A nanobody against a Haloarculaceae transcription regulator

The starting design is a nanobody (VHH) of 125 residues, modelled against a transcription regulator from Haloarculaceae. All three of its binding loops, the CDRs, meet a surface made largely of target loops. The structures are computed, and each change in binding comes from how a structure predictor rates the interface, with nothing measured. Numbering runs sequentially along each chain and follows no antibody scheme.

Target: MSADVNFDDVSIVKSSKYREAVVRELAEGPATPSEIAEAVHEEIAHISRALNEMREDDLVELLVSEDRKKGRIYGLTDGGEKVQSYLSDR

Starting design: EVQLVESGGGLVQPGGSLRLSCAASGFDFDDYAMSWVRQAPGKGLEWVATISGHNGRTYYVDSVKGRFTISRDNAKKSLYLQMNSLRAEDTAVYYCARNAGFRALPGGPESLGHRGQGTLVTVSS

Predicted complex (target, then binder):
């Protein structure tokens, strides 16, 4: 069965420039909030909030133990990759 | 004390294979994402692959997808990189690194956190 993108997830990402930036950066590979913030020239607080929101929607995942407070590296989930692919084809 | 020791590098012909290993000690290996990064002669660092600490999910730079496989053995505290179909552009010193991702490279060596001394892979006729 072909994988389908979740259009609610697409809408969630498109409704925030920060969530769009996160998807775009993580498409290149895993990164921390500070690395993403630096790359897109935005405040880390906005990027961290976007990551938390997308994690609740299973679009990104934490690649280290939840107990870690430093070095919290993130990657796209399968759902996040589908959203990224959908948006990049447009 | 955190230690990472890479091994398995060498000289190989194009199309050949090598398997790199990284022995880790001094930290809770299972709690961390582990990565391979590489530095070609005269170039900056390039992220190659990452494997998650808790669910084993893997990520690769596009240029190595389908040719390289990252894996880990948490019981042995070891990280591996199986490199197949090697090309001249894969020539580099390969480093094992803790928590290094795609953007770690612009931040310089300290953005890698902890890394080993590297193992040289030369792909040449």

In CDR1, D31 and Y32 hydrogen-bond to target S65 and R68, respectively. CDR2 gathers around target L63, while its N55, R57 and Y59 engage target E61. Binder W47 and T50 rest against target P30. From CDR3, N99 reaches target G71, F102 lies along target E28 to P30, and R103 forms a salt bridge with target E25. Each variant is made from the best design so far, called the parent, and compared with it.

The first variant combines D31I, F102A and G107L. In the parent, D31 shares a backbone hydrogen bond with target S65, F102 leans on target E28 and G29, and G107 has no lasting contact. The variant underperforms badly in silico, and no reliable bound structure emerges. Losing the aromatic ring at 102 is a plausible cause, but the three replacements cannot be separated.

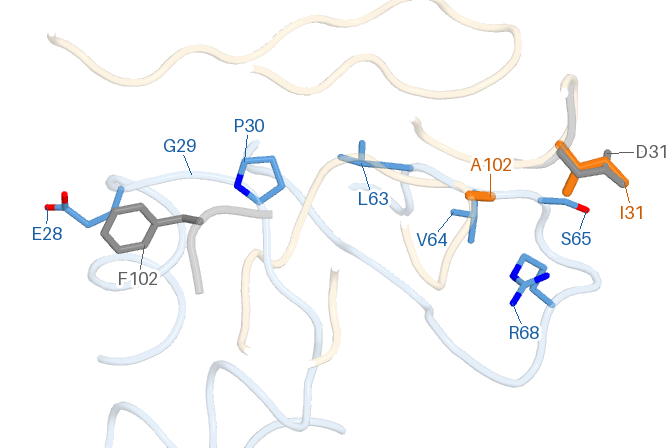
F102A and D31I on the parent's pose near target E28, G29 and S65, with old side chains gray, new ones orange and target residues blue. Here and below, any dashes link polar atoms that lie close in one sampled model; a bond that most other predictions lack is treated as absent in the text.

H54M and Y59L both alter CDR2. H54 touches target L63, while Y59 lies against target P30, L63 and G75 and hydrogen-bonds to target E61 and the L76 backbone. Together they are predicted to diminish binding. M54 shifts to target S65, L59 keeps only target P30, and binder G53 loses its backbone bond to target L63. Leucine has neither the reach nor the hydroxyl of tyrosine, which probably contributes.

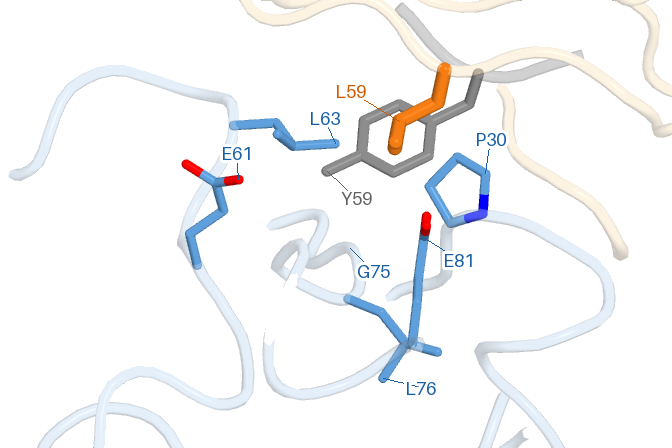
Y59L among target P30, E61, L63 and L76.

Next, S52G comes with F102P. S52 hydrogen-bonds to the backbone of target L63, and the backbone of F102 pairs with that of target P30. Predicted binding diminishes sharply, leaving the nanobody's placement uncertain. Proline has no amide hydrogen to donate and may disturb that pairing, while glycine may loosen CDR2.

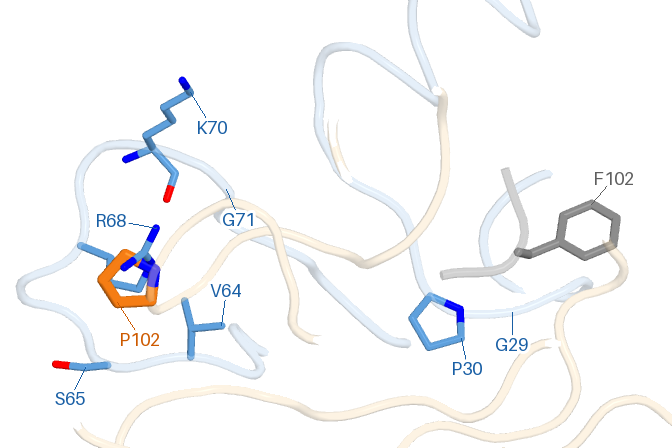
F102P overlaid on the parent's pose beside target G29 and P30.

S52D and G53T change neighbours that both hydrogen-bond to the backbone of target L63. This variant greatly underperforms the parent in silico and yields no dependable contacts. One possible difficulty is that aspartate, normally unable to donate a hydrogen bond, brings a negative charge close to a hydrophobic leucine.

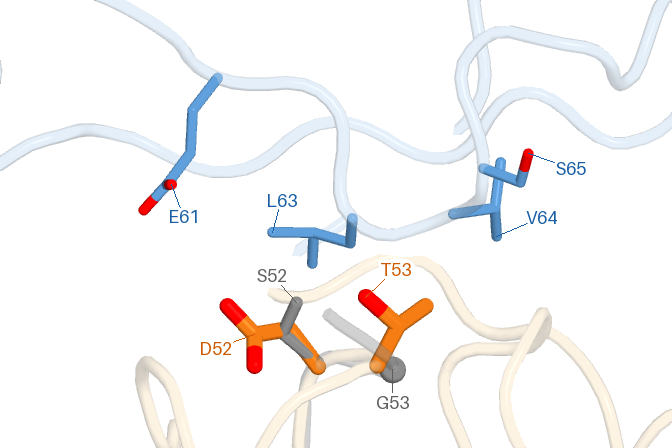
S52D and G53T on the parent's pose, with target E61, L63, V64 and S65.

Another variant joins S52G, F102A and P106A. S52 sits against target L63 and F102 against target E28 and G29, whereas P106 has no stable partner. The set is predicted to diminish binding severely, and the complex is poorly defined. Trimming side chains at two separate patches may remove too much support, and losing the proline could make CDR3 more flexible.

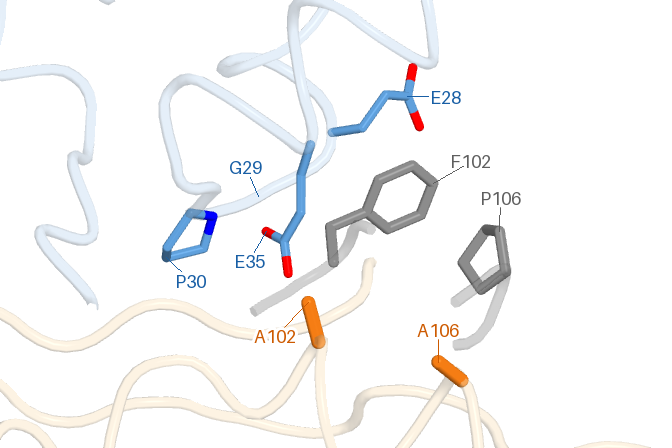
F102A and P106A superimposed on the parent's pose near target E28, G29, P30 and E35.

D31Y, Y32G and G101T span CDR1 and CDR3. D31 contacts target S65, Y32 rests on and hydrogen-bonds to target R68, and G101 grazes target P30 and I73. In silico, the variant underperforms by a wide margin, with no trustworthy placement. Glycine cannot offer arginine the flat face of a tyrosine ring, although added bulk at the other two positions may matter as much.

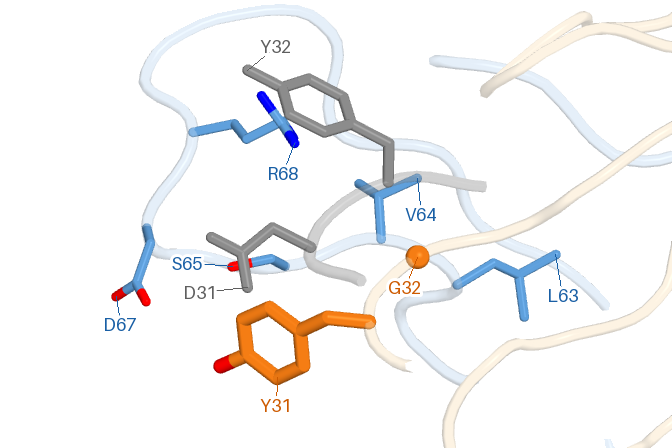
D31Y and Y32G beside target S65, D67 and R68.

A33I, H54V and G101D follow. A33 and H54 both touch target L63, and G101 lies at the edge of target P30 and I73. These replacements strongly diminish predicted binding. The model is too uncertain to show why, but branched side chains may fit poorly around the leucine, and aspartate puts a charge near nonpolar residues.

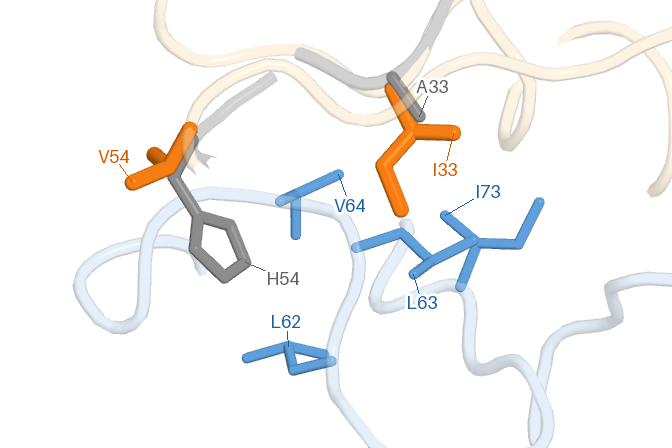
A33I and H54V placed on the parent's pose around target L63, V64 and I73.

N99Y is a single replacement of the asparagine that hydrogen-bonds to the backbone of target G71. Alone, it is predicted to diminish binding greatly, and the nanobody finds no convincing position. A short polar side chain seems to suit this spot better than a large ring.

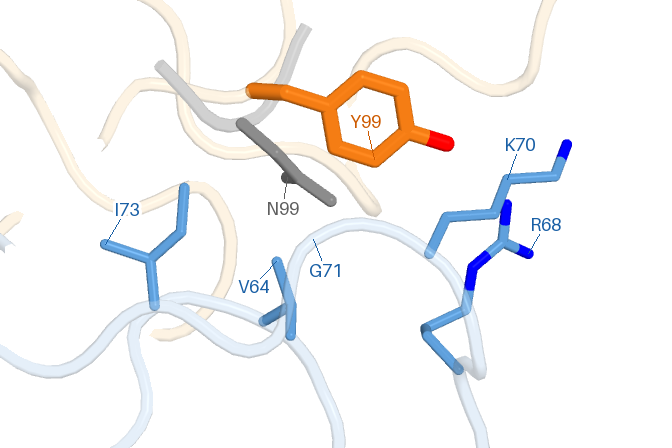
N99Y near target R68, K70, G71 and I73.

The next variant carries A33W, S52N and G101Y. A33 and S52 flank target L63, and G101 only brushes target P30 and I73. It underperforms heavily in silico, without a well-defined complex. All three side chains grow, so crowding is a reasonable guess, though none can be singled out.

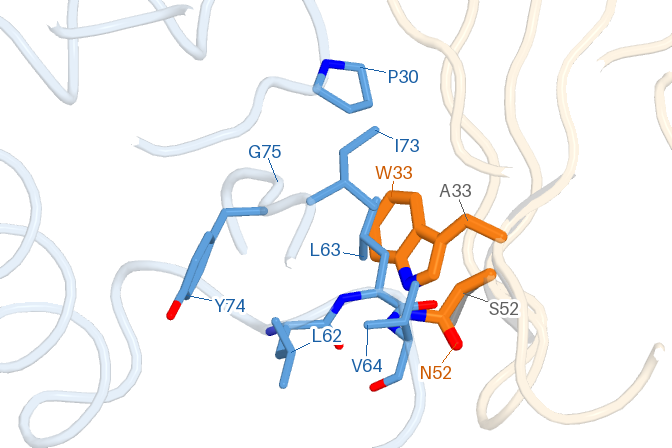
A33W and S52N on the parent's pose, with target P30, L63 and I73.

G53F replaces a glycine whose only contact is a backbone hydrogen bond with target L63. It is predicted to boost binding greatly, and this variant becomes the parent. F53 keeps that bond and lays its ring against target L63, V64 and S65. Elsewhere, binder D31 gains a salt bridge with target R68, while binder S52 loses its hydrogen bond to target L63. The likely benefit is that the ring covers surface that glycine leaves bare, with the backbone pairing intact.

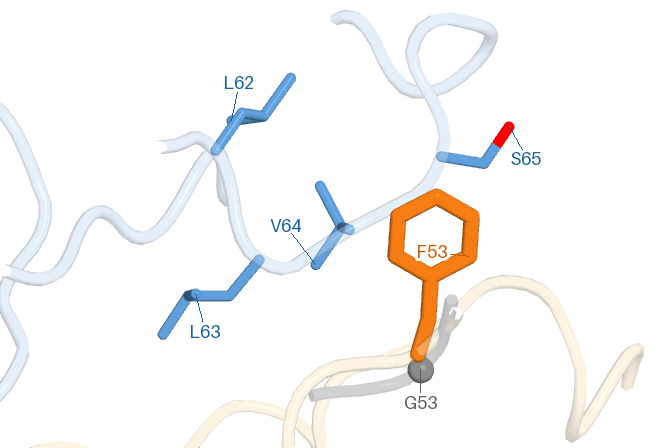
G53F alongside target L62, L63, V64 and S65.

On this parent come S52T, Y59D and R103T. S52 now only skims target L63, Y59 spans the patch around target P30 and E61, and R103 pairs with target E25 and touches target E35. The variant underperforms markedly in silico and cannot be placed reliably. Adding a negative charge and removing a positive one probably suits this acidic surface poorly, and the tyrosine ring is lost too.

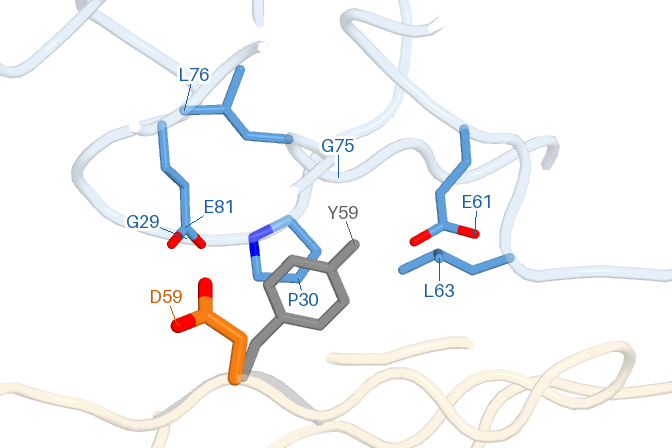
Y59D overlaid on the parent's pose among target P30, E61, L63 and E81.

F53Y is paired with E110D. F53 covers target L63 to S65, while E110 has no persistent contact. The pair outperforms the parent in silico, and both replacements are carried forward. Y53 makes the same contacts as phenylalanine, and D110 just reaches target K70 and G71. These small differences do not explain the gain.

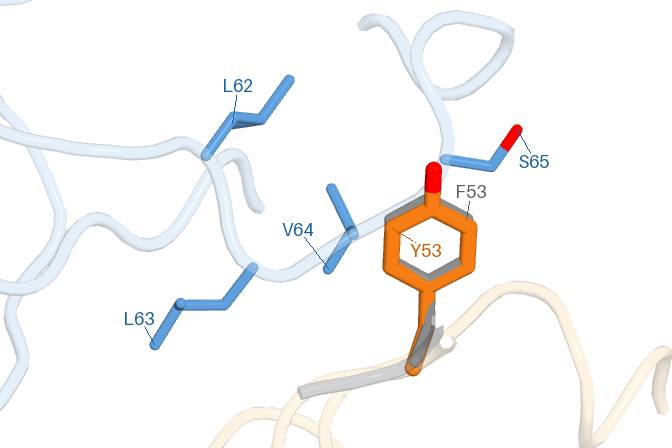
F53Y beside target L63, V64 and S65.

Y53G removes the ring lying on target L63, V64 and S65. Binding is predicted to diminish. G53 retains the backbone bond, but the side-chain packing disappears, as does the salt bridge between binder D31 and target R68. This mirrors G53F and supports the idea that the ring itself contributes.

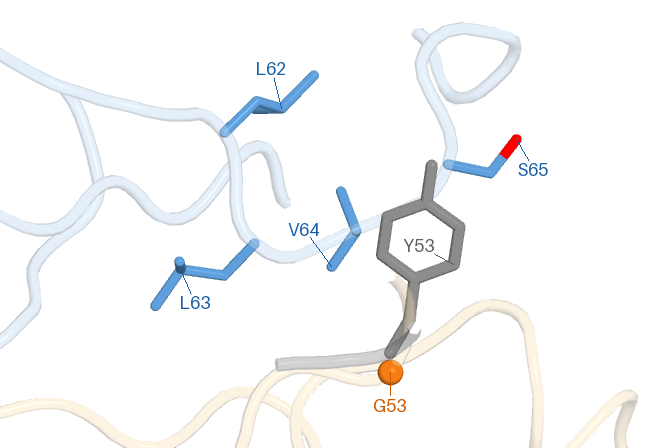
Y53G next to target L63, V64 and S65.

D31G, Y32N and A100L are made with Y53 still in place. D31 contacts target S65 and R68, Y32 lies against the same arginine, and A100 lightly touches target I73. The variant underperforms in silico. G31 keeps only its backbone bond, N32 hydrogen-bonds to target R68 without resting on it, and L100 adds no real contact. Binder N99 also loses its bond to target G71. The surviving hydrogen bonds apparently cannot make up for these combined losses.

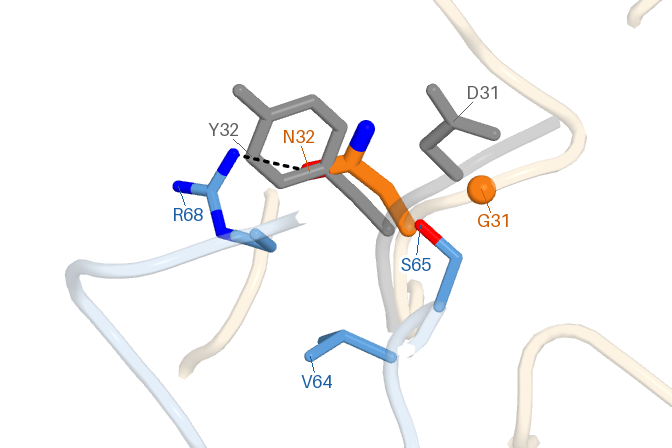
D31G and Y32N with target V64, S65 and R68.

D31L and N99Y replace a salt-bridge partner of target R68 and a hydrogen-bond partner of target G71. Predicted binding diminishes steeply. L31 still holds target S65 but cannot form the salt bridge. Y99 hydrogen-bonds to target R68 and touches target G71 without bonding to its backbone. Since N99Y also fares poorly alone, it probably contributes here despite its new contact.

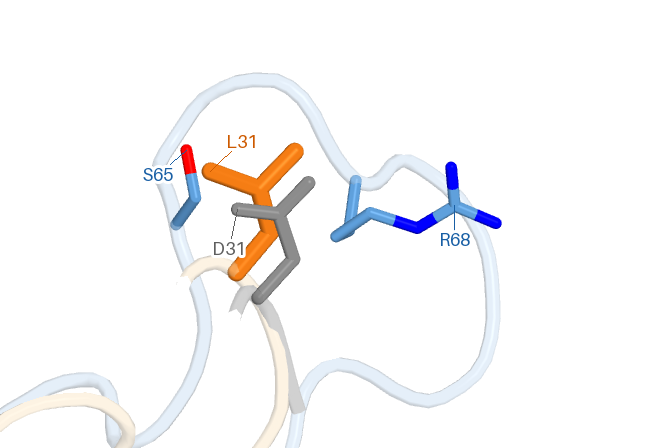
D31L near target S65 and R68.

Y59W, N99M and G101V come together. Y59 hydrogen-bonds to target E61 and L76, N99 bonds to target G71, and G101 sits just within reach of target P30 and I73. The variant underperforms drastically in silico, leaving no credible arrangement to inspect. Tryptophan lacks the hydroxyl, methionine lacks the amide, and valine needs more room than glycine, so any of them could be responsible.

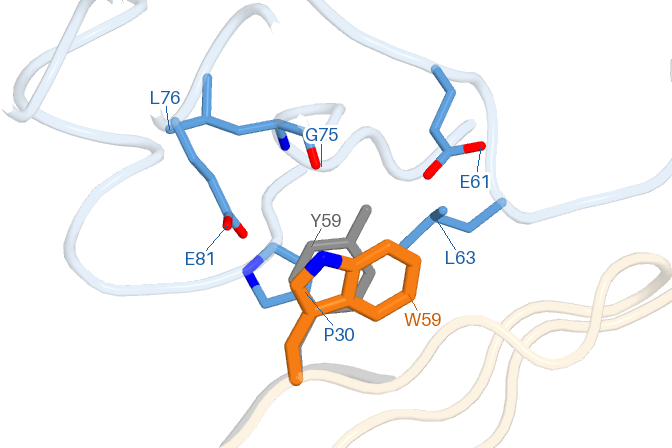
Y59W set on the parent's pose among target P30, E61, G75 and L76.

D28G, S52A and F102H alter one position in each CDR. Binder D28 has no regular contact, S52 touches target L63, and F102 lies along target E28 to P30. The combination is predicted to boost binding and is kept. G28 stays out of contact and A52 still meets target L63. H102 preserves the contacts of phenylalanine and adds hydrogen bonds to the side chain and backbone of target E25. Binder D110 gains hydrogen bonds to target T32 and S34, while binder R103 lets go of target E35. Histidine plausibly helps as a flat ring with polar atoms near an acidic residue, but its share is not isolated.

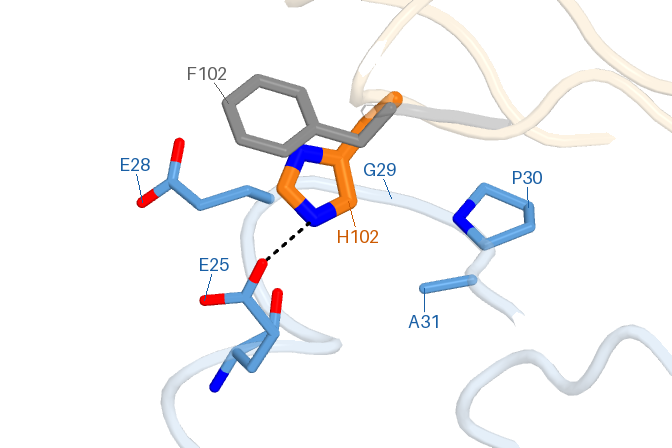
F102H beside target E25, E28, G29 and P30.

This variant is the best overall and far outperforms the starting design in silico, with a confidently predicted interface. It differs from the start by D28G, S52A, G53Y, F102H and E110D.

Final design: EVQLVESGGGLVQPGGSLRLSCAASGFGFDDYAMSWVRQAPGKGLEWVATIAYHNGRTYYVDSVKGRFTISRDNAKKSLYLQMNSLRAEDTAVYYCARNAGHRALPGGPDSLGHRGQGTLVTVSS

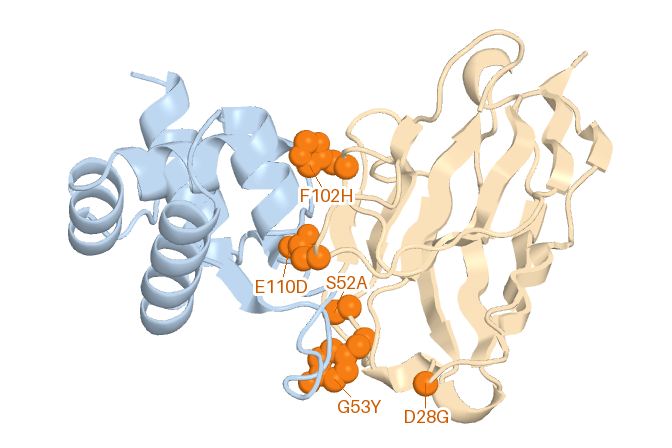
The whole final complex, with the target pale blue, the binder pale orange and side chains that differ from the start as orange spheres.

Against this target, the predictions favor a binder that hydrogen-bonds to exposed loop backbone and covers the adjacent surface with rings. The clearest preferences are phenylalanine or tyrosine at binder position 53, over target L63 to S65, and asparagine rather than tyrosine at 99, beside target G71. Combined replacements suggest, less firmly, keeping D31 and Y32 for target S65 and R68, Y59 for the patch around target P30 and E61, and a ring at 102, where histidine can also reach target E25. In the final model, binder R57 and R103 pair with acidic target residues, and D110 bonds to target T32 and S34.

The predictions also lean toward small residues at several binder positions: alanine at 33, serine or alanine at 52, and glycine at 101. They disfavor variants that add bulk there or at 99, strip the rings from 32, 53, 59 or 102, or place a negative charge at 52, 59 or 101, though most of these replacements appear only alongside others.